The starting design was an antibody Fv set against a PilT protein domain protein from Pseudomonadota.

Target sequence: MGSGVGPLNFILDTNAVIYLQKGLLDETLPHGRIAISMISEIELRGFPGLVTDQETRLLRFLDSIQIIGLSHDIKEEAIRLRRDHRLKLPDAIIAATAITYGAVLLSNDEHLHGVTGLNCRKLALKQ

Starting heavy and light chains: VH: EVQLQESGAELMKPGASVKISCKATGYVFTSYAMEWIKQRPGHSLEWIGEISPRKGKAYYNEKVKGKVTFTADASSNTAYMQLSSLTSEDSAVYYCARDFFLFAYWGQGTTLTVSS VL: DIELTQSPATLSVTPGDSVSLSCRASQSIDNHLHWYQQKSHESPRLLIKYASTLMSGIPSRFSGSGSGTDFTLSINSVETEDFGVYFCQQSEGLQYTFGGGTKLDIK

In silico complex, binder last:
Amino acid sequence: MGSGVGPLNFILDTNAVIYLQKGLLDETLPHGRIAISMISEIELRGFPGLVTDQETRLLRFLDSIQIIGLSHDIKEEAIRLRRDHRLKLPDAIIAATAITYGAVLLSNDEHLHGVTGLNCRKLALKQ
Amino acid sequence: EVQLQESGAELMKPGASVKISCKATGYVFTSYAMEWIKQRPGHSLEWIGEISPRKGKAYYNEKVKGKVTFTADASSNTAYMQLSSLTSEDSAVYYCARDFFLFAYWGQGTTLTVSS
Amino acid sequence: DIELTQSPATLSVTPGDSVSLSCRASQSIDNHLHWYQQKSHESPRLLIKYASTLMSGIPSRFSGSGSGTDFTLSINSVETEDFGVYFCQQSEGLQYTFGGGTKLDIK
């Protein structure tokens, strides 16, 4: 694992961020470059009933992690994934982001573990 | 292996300013906030605040607002804390630390002594 | 700010004794409570995260329990290397805070 600026290594899906915030992970996050899709930011910040303190803590976390927008290449890959794997749009964009960057998607979603071209790894959860 | 290497001990006079550094190795510097913690002799630990190296954005404990400034230099993987208008209350060990919501990795500490 | 009150302030024990250290929060912090050990002239060391999750490399004689406002760190059969100061820290509030510490001394 190199120091400094390097290629993107890991993408967290939305639930992985939630597990981290709630203390449900039975492991530490890997040491490489970690990012999330802007879809995950939308899902996290758009949660109905998010109170001011929760939003402030979330924004502090989001300021520290790289957030990847929707590029042309991600869009085209997401189109393929929706057609070939029948993924819902949020999942398709998150998976397409990982594929486009050659990153490992950290996700416990079983549908994502069957996606062609996606390197997907489960996170250990507390029992 | 994650390592946080802090700058050396400082002996300062009241009214001066000091800048403490924390050089990070073993992980991607811009992927995590850097936390700063103060410990006065015989006292507990006090969270001072954090900086996002990616954005250069800092969040401060309200009790130290105006005293402390955080900066980060992504090209050297180094975070900085500047303390201004030093008083004897600023004499402490200052730690940098890392992880989300908690402190899994710590620097070795920088001892600051402010004496007249 | 959320205050954390640790008790007792000092606990003197003989190696082999089992001990419990208390941390009480001034308001509910769910499970967002973390425990640290600090030995003389060293940086703090994270032992337990989120009330009960033991960090890798920490001996299994350490355990944590509690939620809401009352939390306990337990050391089953204290060893000589366990003497030092133990701090709790909460991450529920916007301002992270630490307890005052419990010093574990040899009797």

Residues are numbered sequentially along each chain, not by an antibody convention. All structures and outcomes described here were computed, and none was measured in an assay.

The Fv lay across helices and neighbouring loops of the target. At the centre, heavy-chain F100 and F101 of CDR-H3 covered a largely hydrophobic patch formed by target L20, L29 and F61. CDR-H2 supplied charge pairs, with heavy-chain E50 meeting target R60 and heavy-chain K55 and K57 meeting target D63. CDR-H1 rested by the target loop around R33, while the light chain reached target G23 and K126 on one side and R57 on another. Each mutant was made from the best design so far, called the template, and compared with it.

## Mutant 1

Heavy-chain S31Q with light-chain Y50E was predicted to improve binding. In CDR-H1, the short serine had only grazed the target. Glutamine reached far enough to hydrogen-bond to the backbone of target G32 and I34 and to pack against R33 and I34. In CDR-L2, glutamate gave up the tyrosine's hydrogen bond to the target L20 backbone and its contact with K22, stayed against G23, and bonded to K126 through its own backbone.

An amide suits exposed loop backbone, which makes glutamine a plausible source of the gain, although the two substitutions were not separated. Both entered the template.

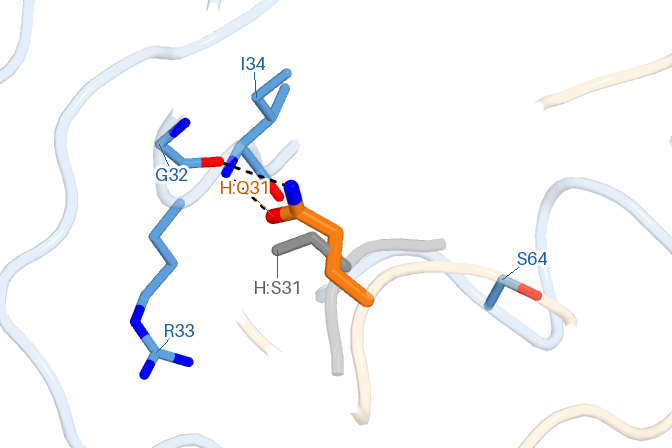
Heavy-chain S31Q beside target G32, R33, I34 and S64, with the old side chain gray, the new one orange and the target's residues blue. Dashes in these pictures mark polar contacts in a single prediction; some don't hold up in repeat predictions, and the text doesn't count them.

## Mutant 2

The heavy-chain pair Q31L/S52A came out far behind in the prediction. Leucine lay against target R33 and Q66 but could not reproduce the glutamine's bonds to the loop backbone. In CDR-H2, alanine still touched target D63 but lacked the hydroxyl that had bonded to its backbone. Both sites thus traded hydrogen bonds for nonpolar contact, and either loss may have been costly. The template was retained.

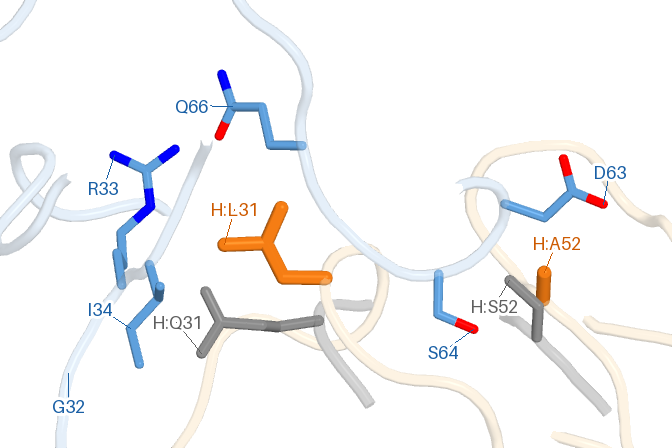
Heavy-chain Q31L/S52A with target G32, R33, I34, D63, S64 and Q66.

## Mutant 3

Light-chain K49Y ranked worse and was set aside. This framework lysine had hydrogen-bonded to the backbone of target E27. Tyrosine bonded to the backbone of both E27 and T28 and packed against them, while light-chain M55 lost its contact with T28. The added contacts do not account for the decline. Possibly a positive charge suited the acidic target D26 and E27 better, or the ring intruded on the methionine.

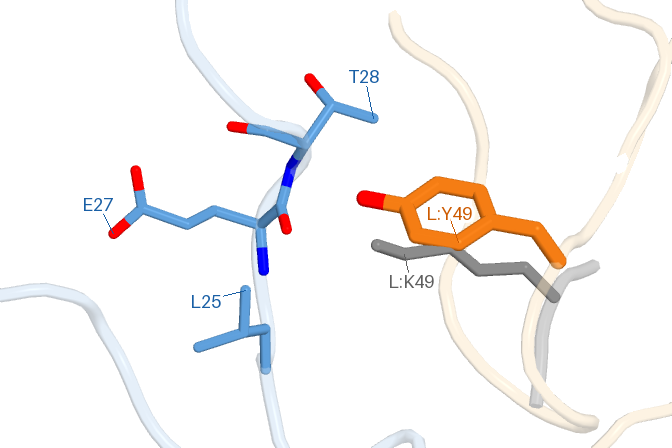
Light-chain K49Y next to target L25, E27 and T28.

## Mutant 4

With heavy-chain F101Y, the design became more likely to bind, by the model. The phenylalanine in CDR-H3 had packed against target L20, Q21, R57 and F61. Tyrosine kept all of these except L20 and added a hydrogen bond to Q21. The position evidently bordered both nonpolar and polar surface, and a ring tipped with a hydroxyl could serve both. The substitution was carried forward.

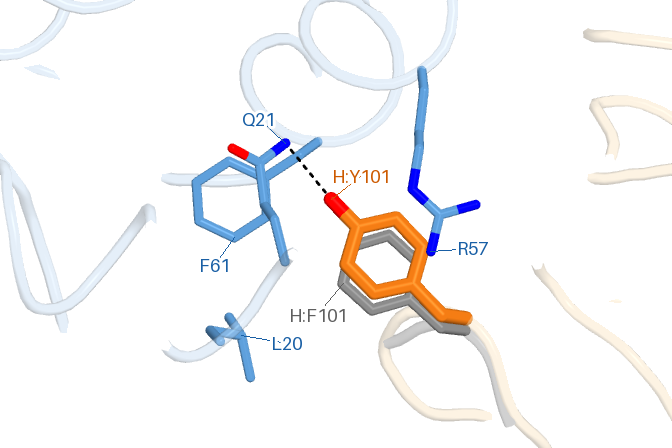
Heavy-chain F101Y among target L20, Q21, R57 and F61.

## Mutant 5

Next door, heavy-chain F100Y came out ahead in the prediction and joined the template. Both the old and the new ring rested on target L29 and F61, and no new hydrogen bond appeared. The hydrophobic packing was preserved, but the contacts leave the advantage of the hydroxyl unexplained.

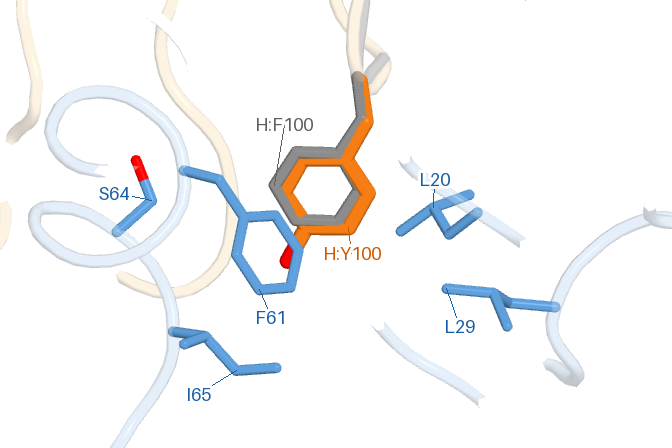
Heavy-chain F100Y with target L20, L29, F61, S64 and I65.

## Mutant 6

Light-chain N31S/S52A/S91G was predicted to diminish binding. The asparagine in CDR-L1 had hydrogen-bonded to the backbone of target G23, whereas the shorter serine merely brushed K22. Alanine at 52 lost a faint contact with target K126. Glycine at 91 kept the bond to target R57, which came from the backbone and needed no side chain.

Light-chain T53 and M55 also lost their packing against target D26 and T28. The missing G23 bond was a likely contributor, though the cost cannot be divided among the three substitutions. None was kept.

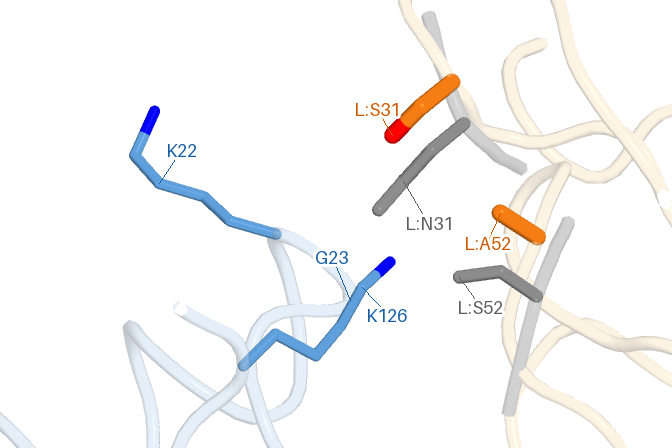
Light-chain N31S/S52A near target K22, G23 and K126.

## Mutant 7

Combining heavy-chain V28E/Q31M with light-chain E50H gave a design that ranked far worse, so the template stood. Glutamate at 28 added a salt bridge to target R33, and histidine made the same contacts with target G23 and K126 as the residue it replaced. Methionine packed against target R33 and I34 but forfeited the bonds to the G32 and I34 backbone.

As in mutant 2, a nonpolar residue at heavy-chain 31 accompanied a large setback. This suggested that the amide mattered, although it was never replaced alone.

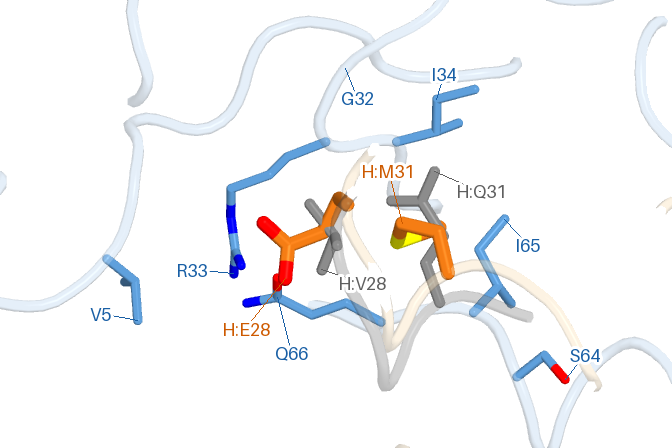
Heavy-chain V28E/Q31M with target V5, G32, R33, I34, S64, I65 and Q66.

## Mutant 8

Heavy-chain Y32F/Y100K was much less likely to bind, by the model, and was discarded. Position 32 in CDR-H1 made only glancing contact with either ring. At 100, lysine still touched target F61 but no longer covered L29. Elsewhere, heavy-chain Q31 and R54 lost their bonds to the backbone of target G32 and S64, respectively. Placing a flexible, charged side chain on a hydrophobic patch was the more obvious liability, but Y32F may have shared the blame.

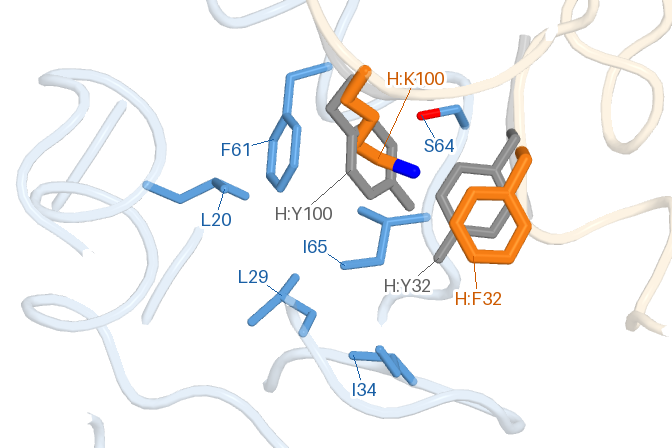
Heavy-chain Y32F/Y100K with target L20, L29, I34, F61, S64 and I65.

## Mutant 9

Heavy-chain Y32D/R54L together with light-chain L94W fell far behind in the prediction. In the template, heavy-chain Y32 had lightly touched target I34 and S64, and heavy-chain R54 had bonded to the target S64 backbone while lying along I65 and Q66. Light-chain L94 of CDR-L3 had packed against target D53, T56 and R57.

The model could not place the mutant reliably, so its contacts could not be read. A new charge, the loss of the arginine and the bulk of tryptophan were all possible causes. The template was unchanged.

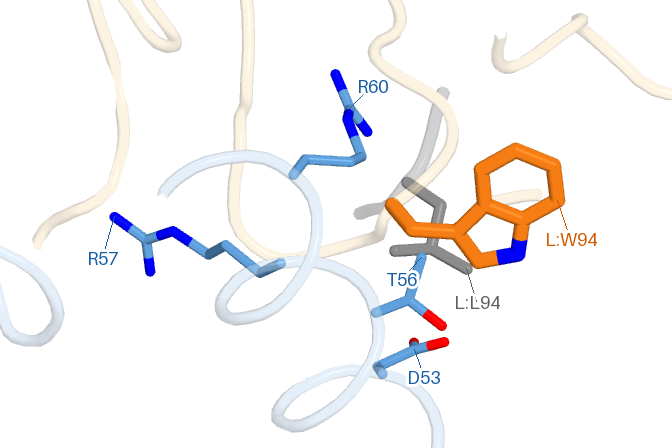
Light-chain L94W with target D53, T56, R57 and R60.

## Mutant 10

Heavy-chain A33P with light-chain S52N/E92K was predicted to boost binding, and all three substitutions passed into the template. Asparagine at 52 turned a marginal contact with target K126 into a hydrogen bond. Proline, which has no backbone NH, only skimmed target S64, to which the alanine backbone had bonded. At 92, the starting salt bridge to target R57 had already faded, and lysine made as little contact as glutamate.

The new bond to K126 or a stiffer CDR-H1 might have helped, but no single substitution can be credited.

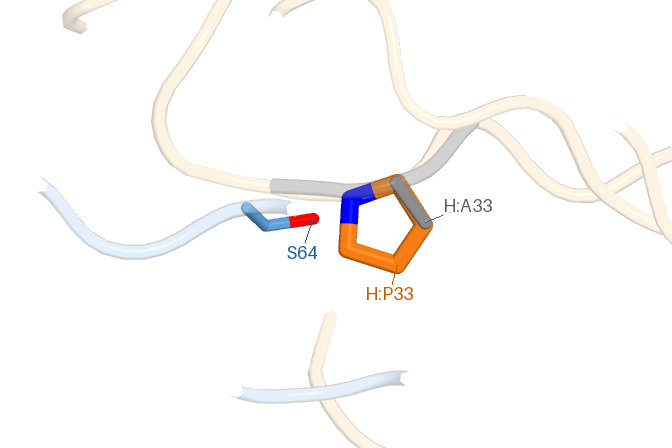
Heavy-chain A33P beside target S64.

## Mutant 11

In CDR-H2, heavy-chain S52D/R54Y was predicted to impair binding severely. The serine had hydrogen-bonded to target S64 and the D63 backbone, while aspartate only packed against S64. Tyrosine kept the arginine's contacts with target I65 and Q66 but lost its bond to the S64 backbone. The Fv shifted on the target, and heavy-chain Q31 lost its bond to target G32.

Adding a negative charge and removing a positive one near the acidic D63 probably worked against the fit, as did the loss of hydrogen-bond donors. Neither substitution was adopted.

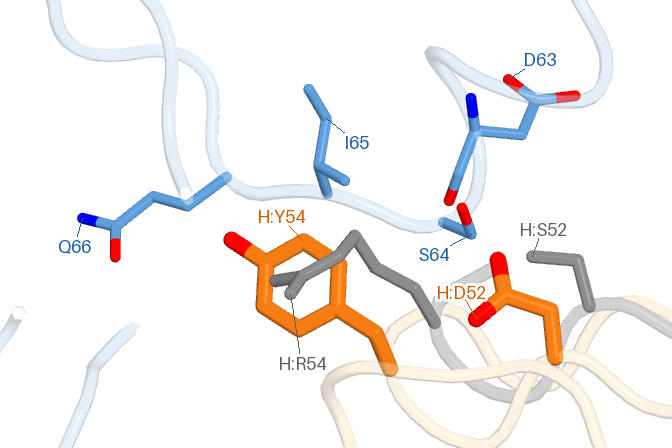
Heavy-chain S52D/R54Y with target D63, S64, I65 and Q66.

## Mutant 12

Heavy-chain Y32S with light-chain T53S/L94F ranked worse than the template, which remained in place. Serine at 32 made no lasting contact. Serine at 53 kept the threonine's hydrogen bond to target D26 but lost its packing there and its bond to K126. Phenylalanine at 94 packed against target T56 and R60, where leucine had met T56 and R57.

The heavy chain gained some contacts but lost hydrogen bonds from Q31, S52 and R54. Since Y32F had also coincided with lost bonds from Q31 and R54, the tyrosine may have supported its neighbours.

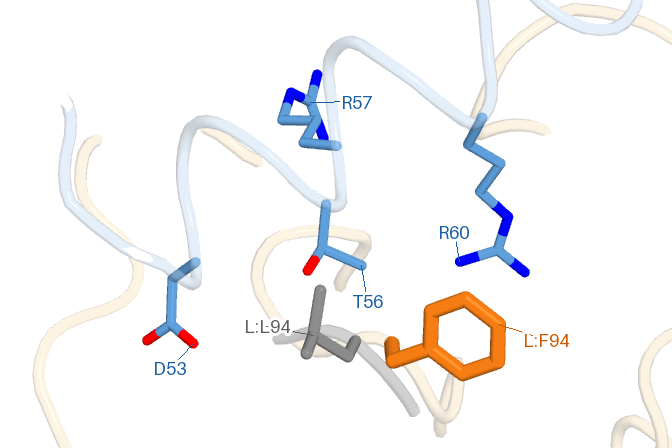
Light-chain L94F against target D53, T56, R57 and R60.

## Mutant 13

Light-chain L94I left predicted binding about the same and was not taken up. Isoleucine kept the packing against target T56 and the backbone bond to R60. It lost touch with target R57, but light-chain H32 and S91 gained contacts with that arginine, perhaps in compensation.

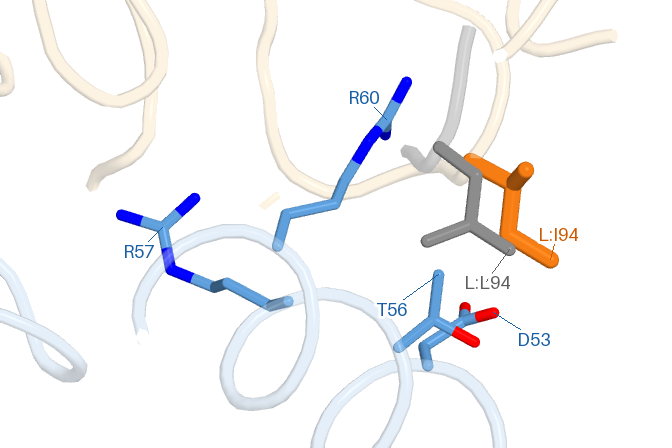
Light-chain L94I with target D53, T56, R57 and R60.

## Mutant 14

Light-chain N31D came out behind in the prediction, leaving the template as it was. Asparagine had packed against target G23 and bonded to its backbone, while aspartate held no stable contact. The two are nearly the same shape, but only the amide can donate a hydrogen bond to a backbone carbonyl. Together with the serine of mutant 6, this suggested that the site needed both a donor and enough reach.

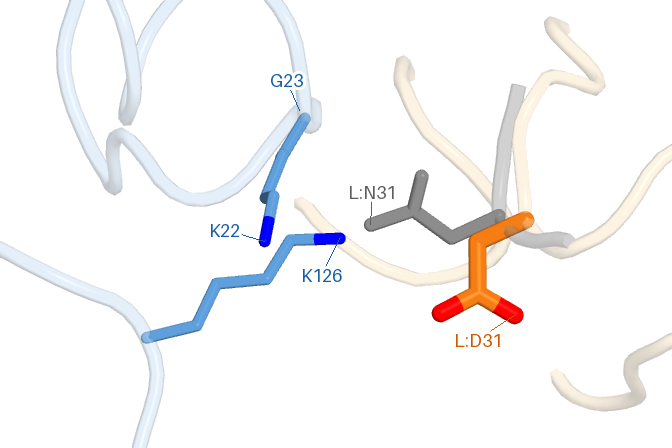
Light-chain N31D near target K22, G23 and K126.

## The resulting design

The best design was mutant 10, carrying heavy-chain S31Q/A33P/F100Y/F101Y and light-chain Y50E/S52N/E92K. It ranked far better than the start, and its interface was modelled with confidence.

Final heavy and light chains: VH: EVQLQESGAELMKPGASVKISCKATGYVFTQYPMEWIKQRPGHSLEWIGEISPRKGKAYYNEKVKGKVTFTADASSNTAYMQLSSLTSEDSAVYYCARDYYLFAYWGQGTTLTVSS VL: DIELTQSPATLSVTPGDSVSLSCRASQSIDNHLHWYQQKSHESPRLLIKEANTLMSGIPSRFSGSGSGTDFTLSINSVETEDFGVYFCQQSKGLQYTFGGGTKLDIK

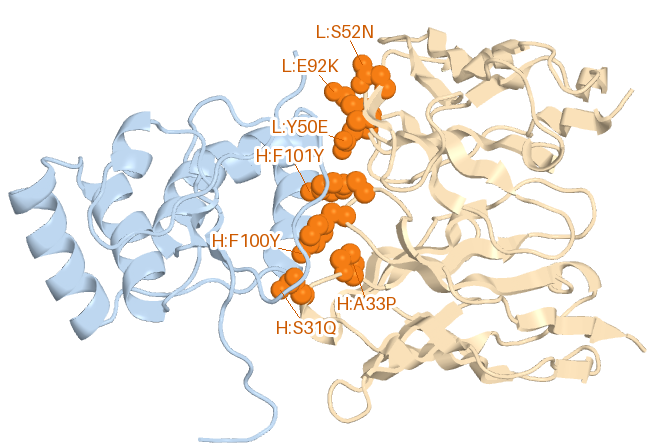
The whole final complex, with the target pale blue, the binder pale orange and the side chains that differ from the start as orange spheres.

## What the target wants

The predictions favored an aromatic centre surrounded by well-placed hydrogen bonds. Tyrosine was preferred to phenylalanine at heavy-chain 100, over target L29 and F61, and at heavy-chain 101, beside target Q21 and R57. Exposed target backbone was best met by amides, with light-chain N31 at G23 and, on evidence from combined substitutions, heavy-chain Q31 at G32 and I34.

Around target D63 and S64, the favored designs kept a small hydroxyl at heavy-chain 52 and arginine at heavy-chain 54. Heavy-chain E50 and K55 formed salt bridges with target R60 and D63 but were never varied. In the light chain, K49 was preferred to tyrosine near target E27, the polar N52 and T53 met target K126, and position 94 accepted leucine or isoleucine.

The predictions disfavored aspartate at light-chain 31 and, less certainly, nonpolar residues at heavy-chain 31, lysine on the hydrophobic patch, an acid at heavy-chain 52, replacement of heavy-chain Y32 and aromatic bulk at light-chain 94. Extra contacts alone did not ensure a better predicted fit.